# Editing an antibody Fv against a bacterial DUF7660 domain-containing protein

The target, a DUF7660 domain-containing protein: MNDLDLYSSETSAVKSRHDFIEFLNNLLTDYQKTGKNWENQNLRDFLEALASYAADVDGYYQNLAKAGGEEIDADTASWRVFADMLRSATVYE

The starting Fv, with heavy (HC) and light (LC) chains each numbered sequentially: VH: QVQLQQSGAELMKPGASVKISCKATGYFIGFGYIAWVKQRPGHGLEWIGEIDPLYGTANYNEKFKGKATFTADTSSNTAYMQLSSLTSEDSAVYYCARMRKLSKSMRYWGQGTTLTVSS VL: DIQMTQTTSSLSASLGDRVTISCRASQDIDGDLNWYQQKPDGTVKLLIYYTDYLKSGVPSRFSGSGSGTDYSLTISNLEQEDIATYFCQQAYSQPFTFGGGTKLEIK

Structure prediction before any mutation:
């Protein structure tokens, strides 16, 4: 059994405000426990990464669709898209 | 942990071409630019340019246009630099580095690849 | 191209000393200045970005300062492992140019 998949930073299951709140709590716990493993550990670096990833995220969704995965429109706001941006901003440069 | 592993030292003849690889582990290579830097003995560091591995788009220092060509393969998590029409001036240590896309700091460096061009 | 000048090419100091390495840009670079350490084995690491931000994992005895055209790296309480060459680099405009380096040796 892979218990980590239910509470990992997996964002594809984030569909509601409730799911997003749970995601944020898990992200905070990840920061508190293993935040030294984040690339972007201060607010300046995190906000810069968030902006940079938001500008690029359409490319990632296009590649996902080309690989036979889920089709996601980066310009349609959703809880999943916001969660993707926040999760990737922990390590994006 | 983020690491960039470069291909080994090369001994080449003038006029040849060489391709240096830079394999990323510990992160997806599309999460940052890959920059390339030249260091000759007795000279400083020179930024050759960078590639966005996500889109395959590159920016080159004008000095190296026509000399260097960047590619990347996200499926192997590897970036490449090809140097063409080699001369003795191309003898150097070459580094790849993970470069931040907006602020351009080179935050993780490969171990370097020594290129020697001699007749 | 923006020229980056490190006027001191080599520098000797004793363990425990405070040393300061200077870097001057040929024009205002608005704080877009990074510092790198190259160890004798060729290993390169980022120390400081955007003038005075410390890269995670870098000891706090390293600090940066400056503005406009004039920048400095300070190493307090010098240790044996600080034997290296230190390079500044501007990230303000392409091509992103480096200083000539300052080689630090321990007496």

Nothing here is measured in a lab: structures and outcomes alike are computed predictions.

## HC CDR3 and its surroundings

The first trial combines HC Gly30 to Ala, HC Arg98 to Ile, HC Arg100 to Leu and HC Tyr108 to Thr. On the target, the glycine's backbone hydrogen-bonds to Tyr60, the arginines form salt bridges with Glu39, Glu48 and Glu93, and the tyrosine hydrogen-bonds to Glu39. Where these edits are made, predicted affinity falls steeply. No reliable pose emerges. Lost charge pairing is a plausible cause, but no single edit can be blamed. The starting design remains the incumbent, the best so far.

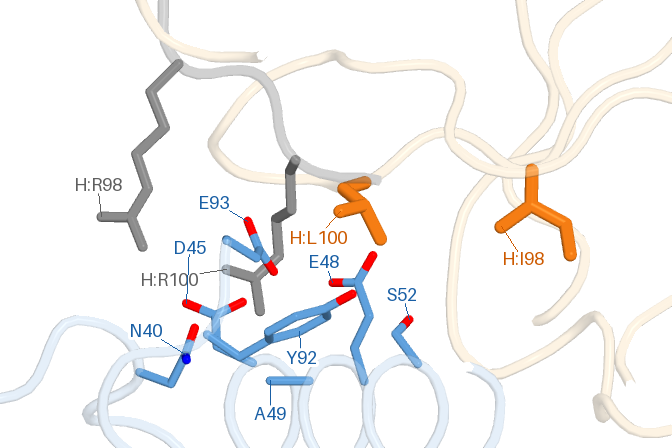
HC Arg100 to Leu and HC Arg98 to Ile, with old side chains gray, new ones orange and target residues, including Glu48 and Glu93, blue. In every panel, a dashed line is a polar contact in that particular model; the description keeps to bonds found in a majority of the models.

Next comes HC Arg107 to Pro. The arginine pairs with target Glu39 and Asp45. In simulations of the complex, this variant binds far less favorably than the incumbent. Its placement is uncertain; proline removes the charge and may also distort the loop.

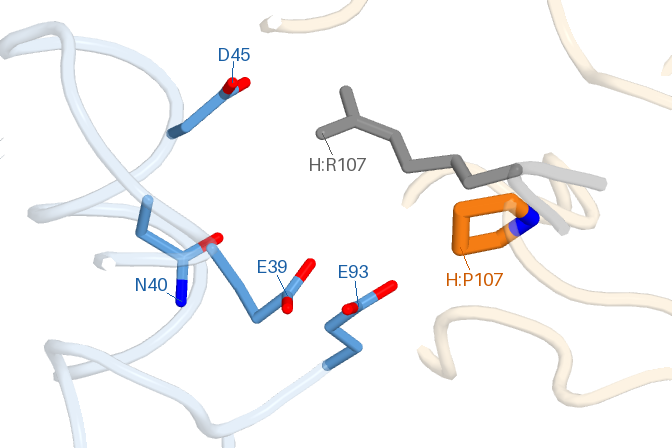
HC Arg107 to Pro, with target Glu39 and Asp45.

HC Arg100 to Asn replaces a side chain that pairs with target Glu48 and hydrogen-bonds to target Asn40 and the Asp45 backbone. The predicted effect on binding is about neutral, and the incumbent stays. Asparagine keeps only a contact with target Glu93, while HC Phe28 gains contacts with target Tyr7 and Asn63, which may offset the losses.

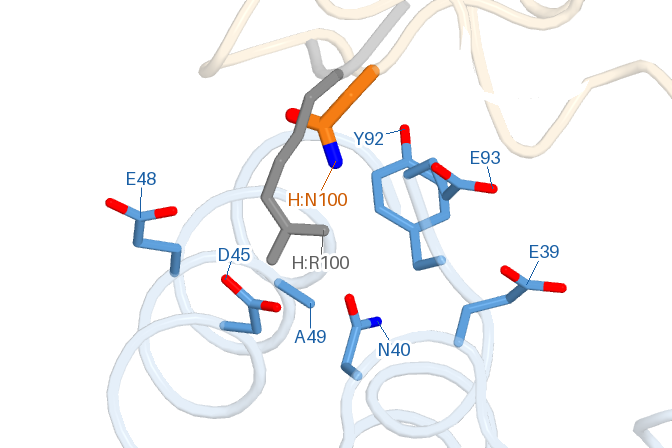
HC Arg100 to Asn, with target Asn40, Glu48 and Glu93.

HC Arg98 to Lys alters a residue that bridges target Glu39 and Glu93 and hydrogen-bonds to the backbone of target Val91. Once this edit is made, the binder is predicted to grip far more loosely than the incumbent. No dependable pose results. Since lysine is also positive, arginine's reach and broad hydrogen-bonding tip probably matter here.

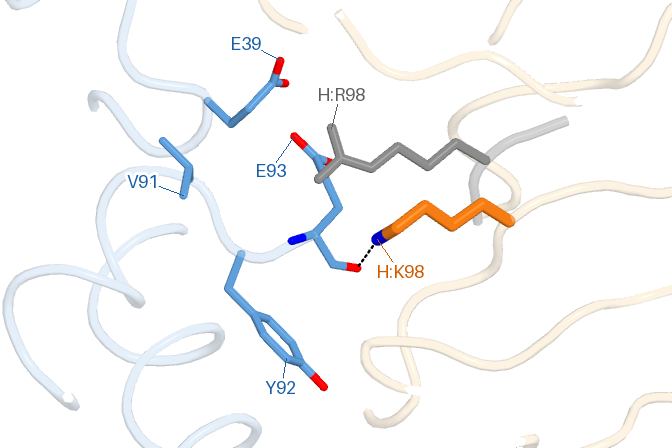
HC Arg98 to Lys, with target Glu39, Val91 and Glu93.

## HC position 31

HC Phe31 to Arg replaces a ring nestled against target Tyr53, Tyr60, Ser88, Val91 and Tyr92. With this edit, the binder is expected to bind more tightly, and it becomes the incumbent. The arginine still touches target Val91, and adds a salt bridge to target Asp3 and a backbone hydrogen bond to target Glu93. These polar links apparently outweigh the lost aromatic packing.

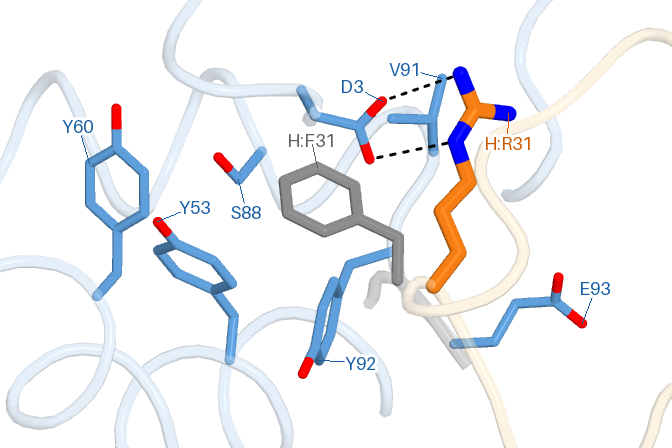
HC Phe31 to Arg, with target Asp3, Val91 and Glu93.

HC Arg31 to Tyr then exchanges that partner of target Asp3 for another ring. Where this edit is made, computed affinity drops, so arginine stays. Tyrosine recovers much of phenylalanine's packing and hydrogen-bonds to target Ser88, but cannot form the salt bridge. Both rings trail arginine, suggesting that charge is worth more here than packing.

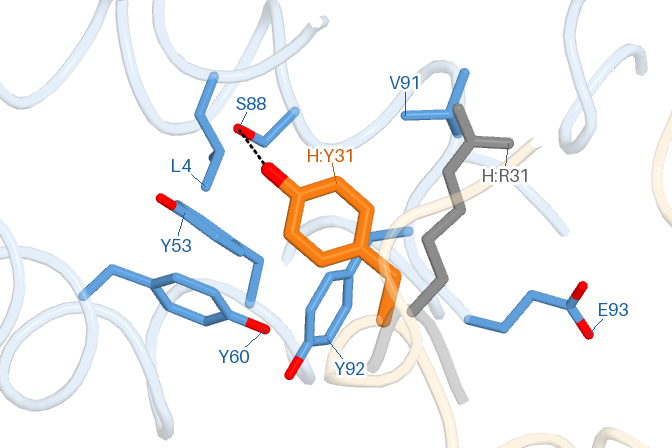
HC Arg31 to Tyr, with target Tyr53, Tyr60 and Ser88.

## Around target residues 40 to 48

The next trial joins HC Arg31 to Tyr and HC Arg100 to Asn with LC Tyr50 to Trp and LC Tyr53 to Trp. The arginines pair with target Asp3 and Glu48, and both LC tyrosines rest against target Arg44. In simulations, this variant binds much less favorably than the incumbent. There is no trustworthy pose to explain why, and the tryptophans cannot be judged apart from the HC edits.

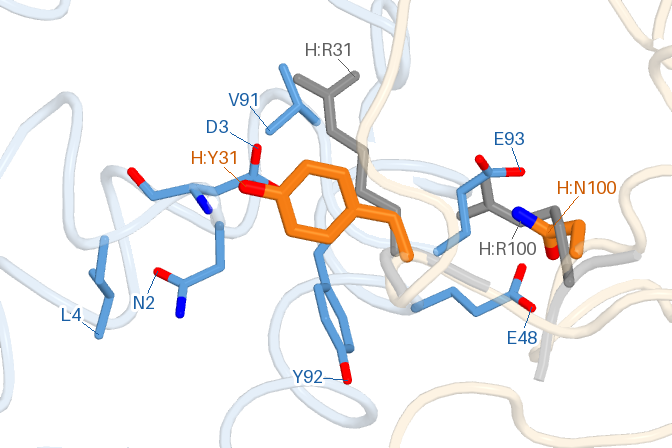
HC Arg31 to Tyr and HC Arg100 to Asn, laid onto the incumbent's pose, with target Asp3 and Glu48.

LC Tyr49 to Met changes a framework residue that hydrogen-bonds to target Asn42 and Asp45. The predicted effect on binding is strongly negative. The complex cannot be placed with confidence, but the missing hydroxyl and ring are likely causes.

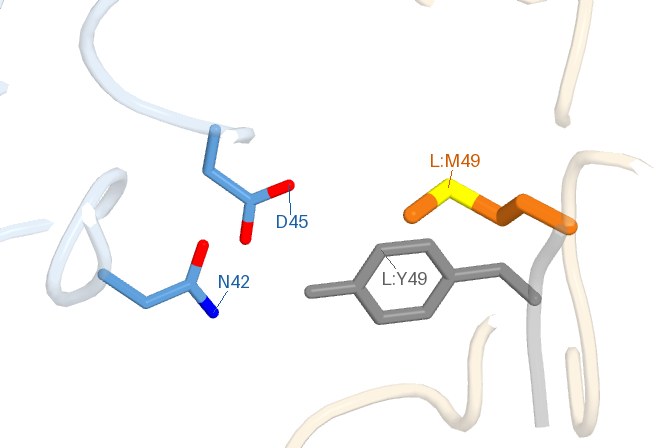
LC Tyr49 to Met, with target Asn42 and Asp45.

HC Arg100 to Tyr revisits the partner of target Asn40, Asp45 and Glu48. Once it is made, the modelled grip is far looser than the incumbent's. No clear pose appears. Because uncharged asparagine is tolerated in the starting design, the ring's bulk seems a better explanation than lost charge alone.

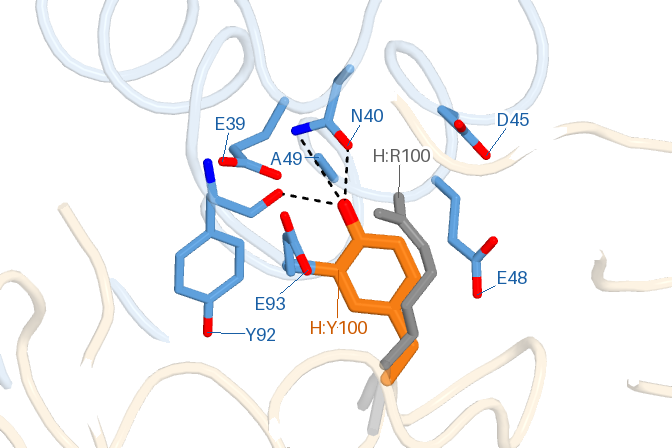
HC Arg100 to Tyr, with target Asn40, Asp45 and Glu48.

HC Ser103 to Asn lengthens a residue that hydrogen-bonds to target Glu48 through both backbone and hydroxyl. With this edit, the binder is expected to bind much less tightly. Asparagine keeps a side-chain bond to that glutamate, but the backbone bond disappears. Serine's small size may be what allows both at once.

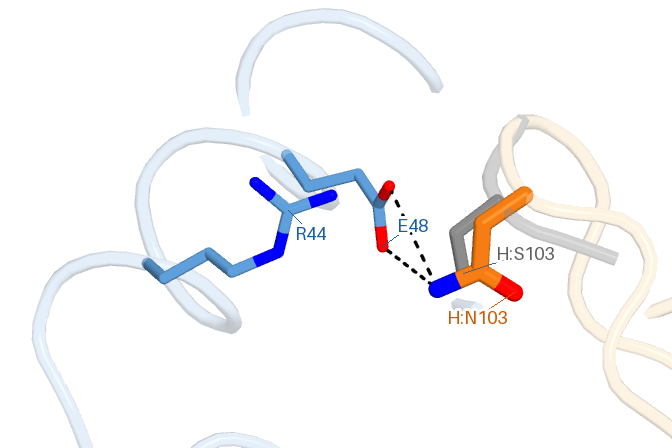
HC Ser103 to Asn, with target Arg44 and Glu48.

## HC CDR2

HC Tyr55 to Arg replaces a ring that lies against target Asp56 and Gly59 and hydrogen-bonds to the aspartate's backbone. Where this edit is made, predicted affinity climbs, and the variant becomes the incumbent. Arginine forms a salt bridge with target Asp56. It may also ease repulsion between that residue and nearby HC Asp52.

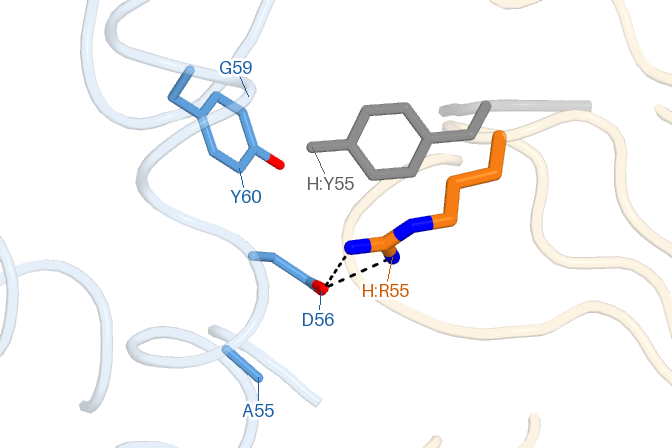
HC Tyr55 to Arg, with target Asp56 and Gly59.

## HC CDR1 and the wider interface

HC Arg31 to Ser, HC Arg98 to Tyr, HC Arg100 to Met and LC Ser56 to Leu come together. The arginines pair with target Asp3, Glu39, Glu48 and Glu93, while the LC serine only grazes target Gln41. In simulations, the variant binds far less favorably than the incumbent. Its pose is unresolved, though removing three positive charges probably suits this acidic surface poorly.

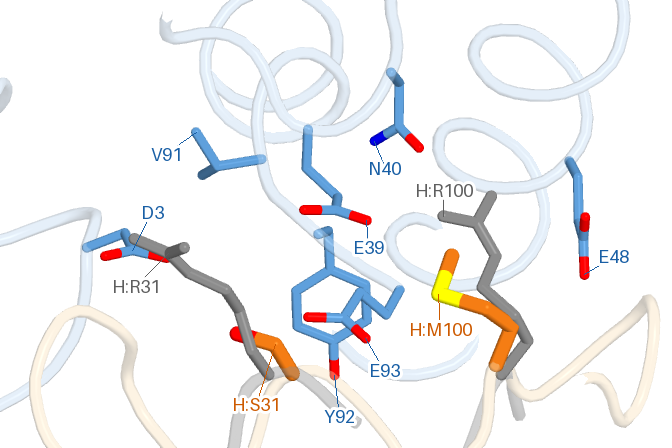
HC Arg100 to Met and HC Arg31 to Ser, laid onto the incumbent's pose, with target Asp3 and Glu48.

Another trial combines HC Gly30 to Thr, HC Gly32 to Ser, HC Pro53 to Ala and HC Met99 to Gln. HC Gly30 just brushes target Tyr60 and Tyr92, HC Gly32 brushes target Glu93, and the others make no lasting target contact. The predicted effect on binding is positive, and all four edits enter the incumbent. Threonine hydrogen-bonds to both target tyrosines, serine rests against target Glu93, and alanine and glutamine still lack steady contacts. HC Leu54 also gains packing against target Asp56 and Gly59. Filling space beside the glycines may help, but no edit is isolated.

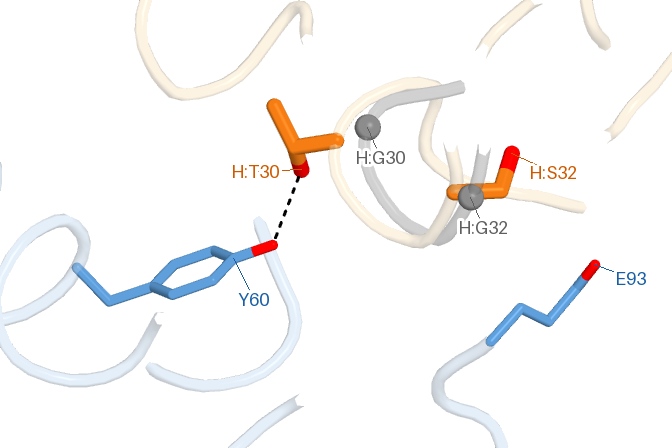
HC Gly30 to Thr and HC Gly32 to Ser, with target Tyr60 and Glu93.

HC Ser32 to Lys puts a positive charge where serine touches target Glu93. Once it is made, the binder is predicted to hold the target far more loosely than the incumbent does. Lysine hydrogen-bonds to the backbone of target Val91 and touches the glutamate without forming a salt bridge, while HC Thr30 loses its bond to target Tyr92. The long side chain probably crowds its neighbors.

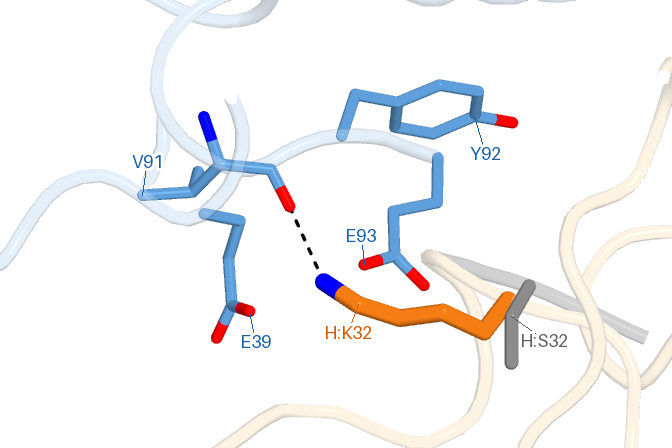
HC Ser32 to Lys, with target Val91, Tyr92 and Glu93.

Next are HC Phe28 to Pro, HC Arg31 to Gln, HC Arg100 to Lys and LC Lys55 to Tyr. The phenylalanine covers target Met1 through Asp3, the arginines pair with target Asp3 and Glu48, and the LC lysine scarcely reaches target Glu39. With these edits, the binder is expected to bind far less tightly. HC Lys100 keeps its salt bridge, but proline touches only target Met1 and glutamine loses target Asp3. A weaker hold on the target's N-terminus is one possible cause.

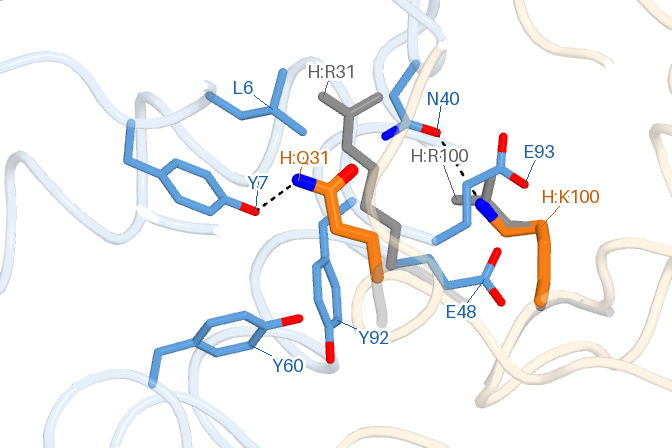
HC Arg100 to Lys and HC Arg31 to Gln, with target Glu48, Tyr92 and Glu93.

HC Phe28 to Met, HC Thr30 to Arg, HC Leu102 to Asp and LC Tyr49 to His are tried together. On the target, the old residues respectively touch the N-terminus; Tyr60 and Tyr92; Glu48, Ala51 and Ser52; and Asn42 and Asp45. Where these edits are made, computed affinity falls sharply. No credible pose emerges. Aspartate beside target Glu48 could be repelled, although any of the edits may contribute.

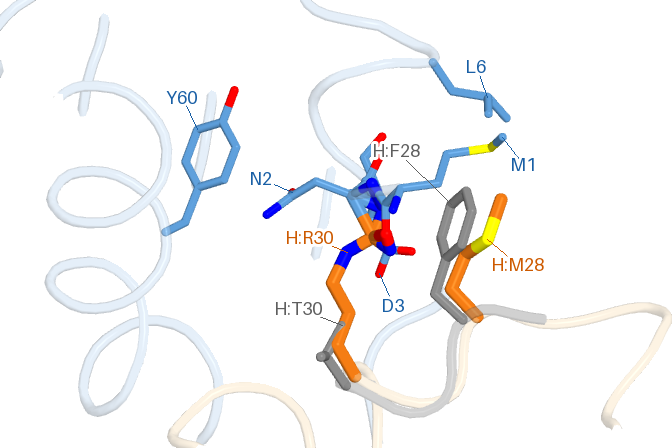
HC Thr30 to Arg and HC Phe28 to Met, with target Met1, Asp3 and Tyr60.

## The whole interface

The best design carries six HC edits: Gly30 to Thr, Phe31 to Arg, Gly32 to Ser, Pro53 to Ala, Tyr55 to Arg and Met99 to Gln. It is predicted to bind far better than the start, with a confidently modelled interface.

Its sequence: VH: QVQLQQSGAELMKPGASVKISCKATGYFITRSYIAWVKQRPGHGLEWIGEIDALRGTANYNEKFKGKATFTADTSSNTAYMQLSSLTSEDSAVYYCARQRKLSKSMRYWGQGTTLTVSS VL: DIQMTQTTSSLSASLGDRVTISCRASQDIDGDLNWYQQKPDGTVKLLIYYTDYLKSGVPSRFSGSGSGTDYSLTISNLEQEDIATYFCQQAYSQPFTFGGGTKLEIK

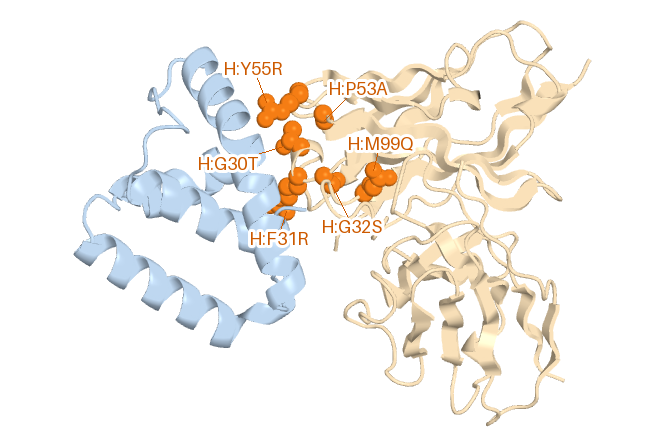
The final complex, with the target pale blue, the binder pale orange and side chains that differ from the start as orange spheres.

The predictions favor well-placed positive charges against this acidic target. Arginine suits HC position 31, facing target Asp3; HC position 55, facing target Asp56 and Asp58; HC position 98, between target Glu39 and Glu93; and HC position 107, facing target Asp45. HC Lys101 also pairs with target Asp56, though no trial tests it.

They also favor small polar side chains at HC positions 32 and 103, and a hydrogen-bonding tyrosine at LC position 49. HC Phe28, HC Thr30, HC Leu102, HC Tyr108, LC Tyr50 and LC Tyr53 add packing, but are edited only in groups.

The predictions argue against lysine at HC positions 32 and 98, proline at HC position 107, and removing several arginines at once. HC position 100 tolerates asparagine in the starting design, but tyrosine there is disfavored. Charge appears to help only where the side chain's size and shape also fit.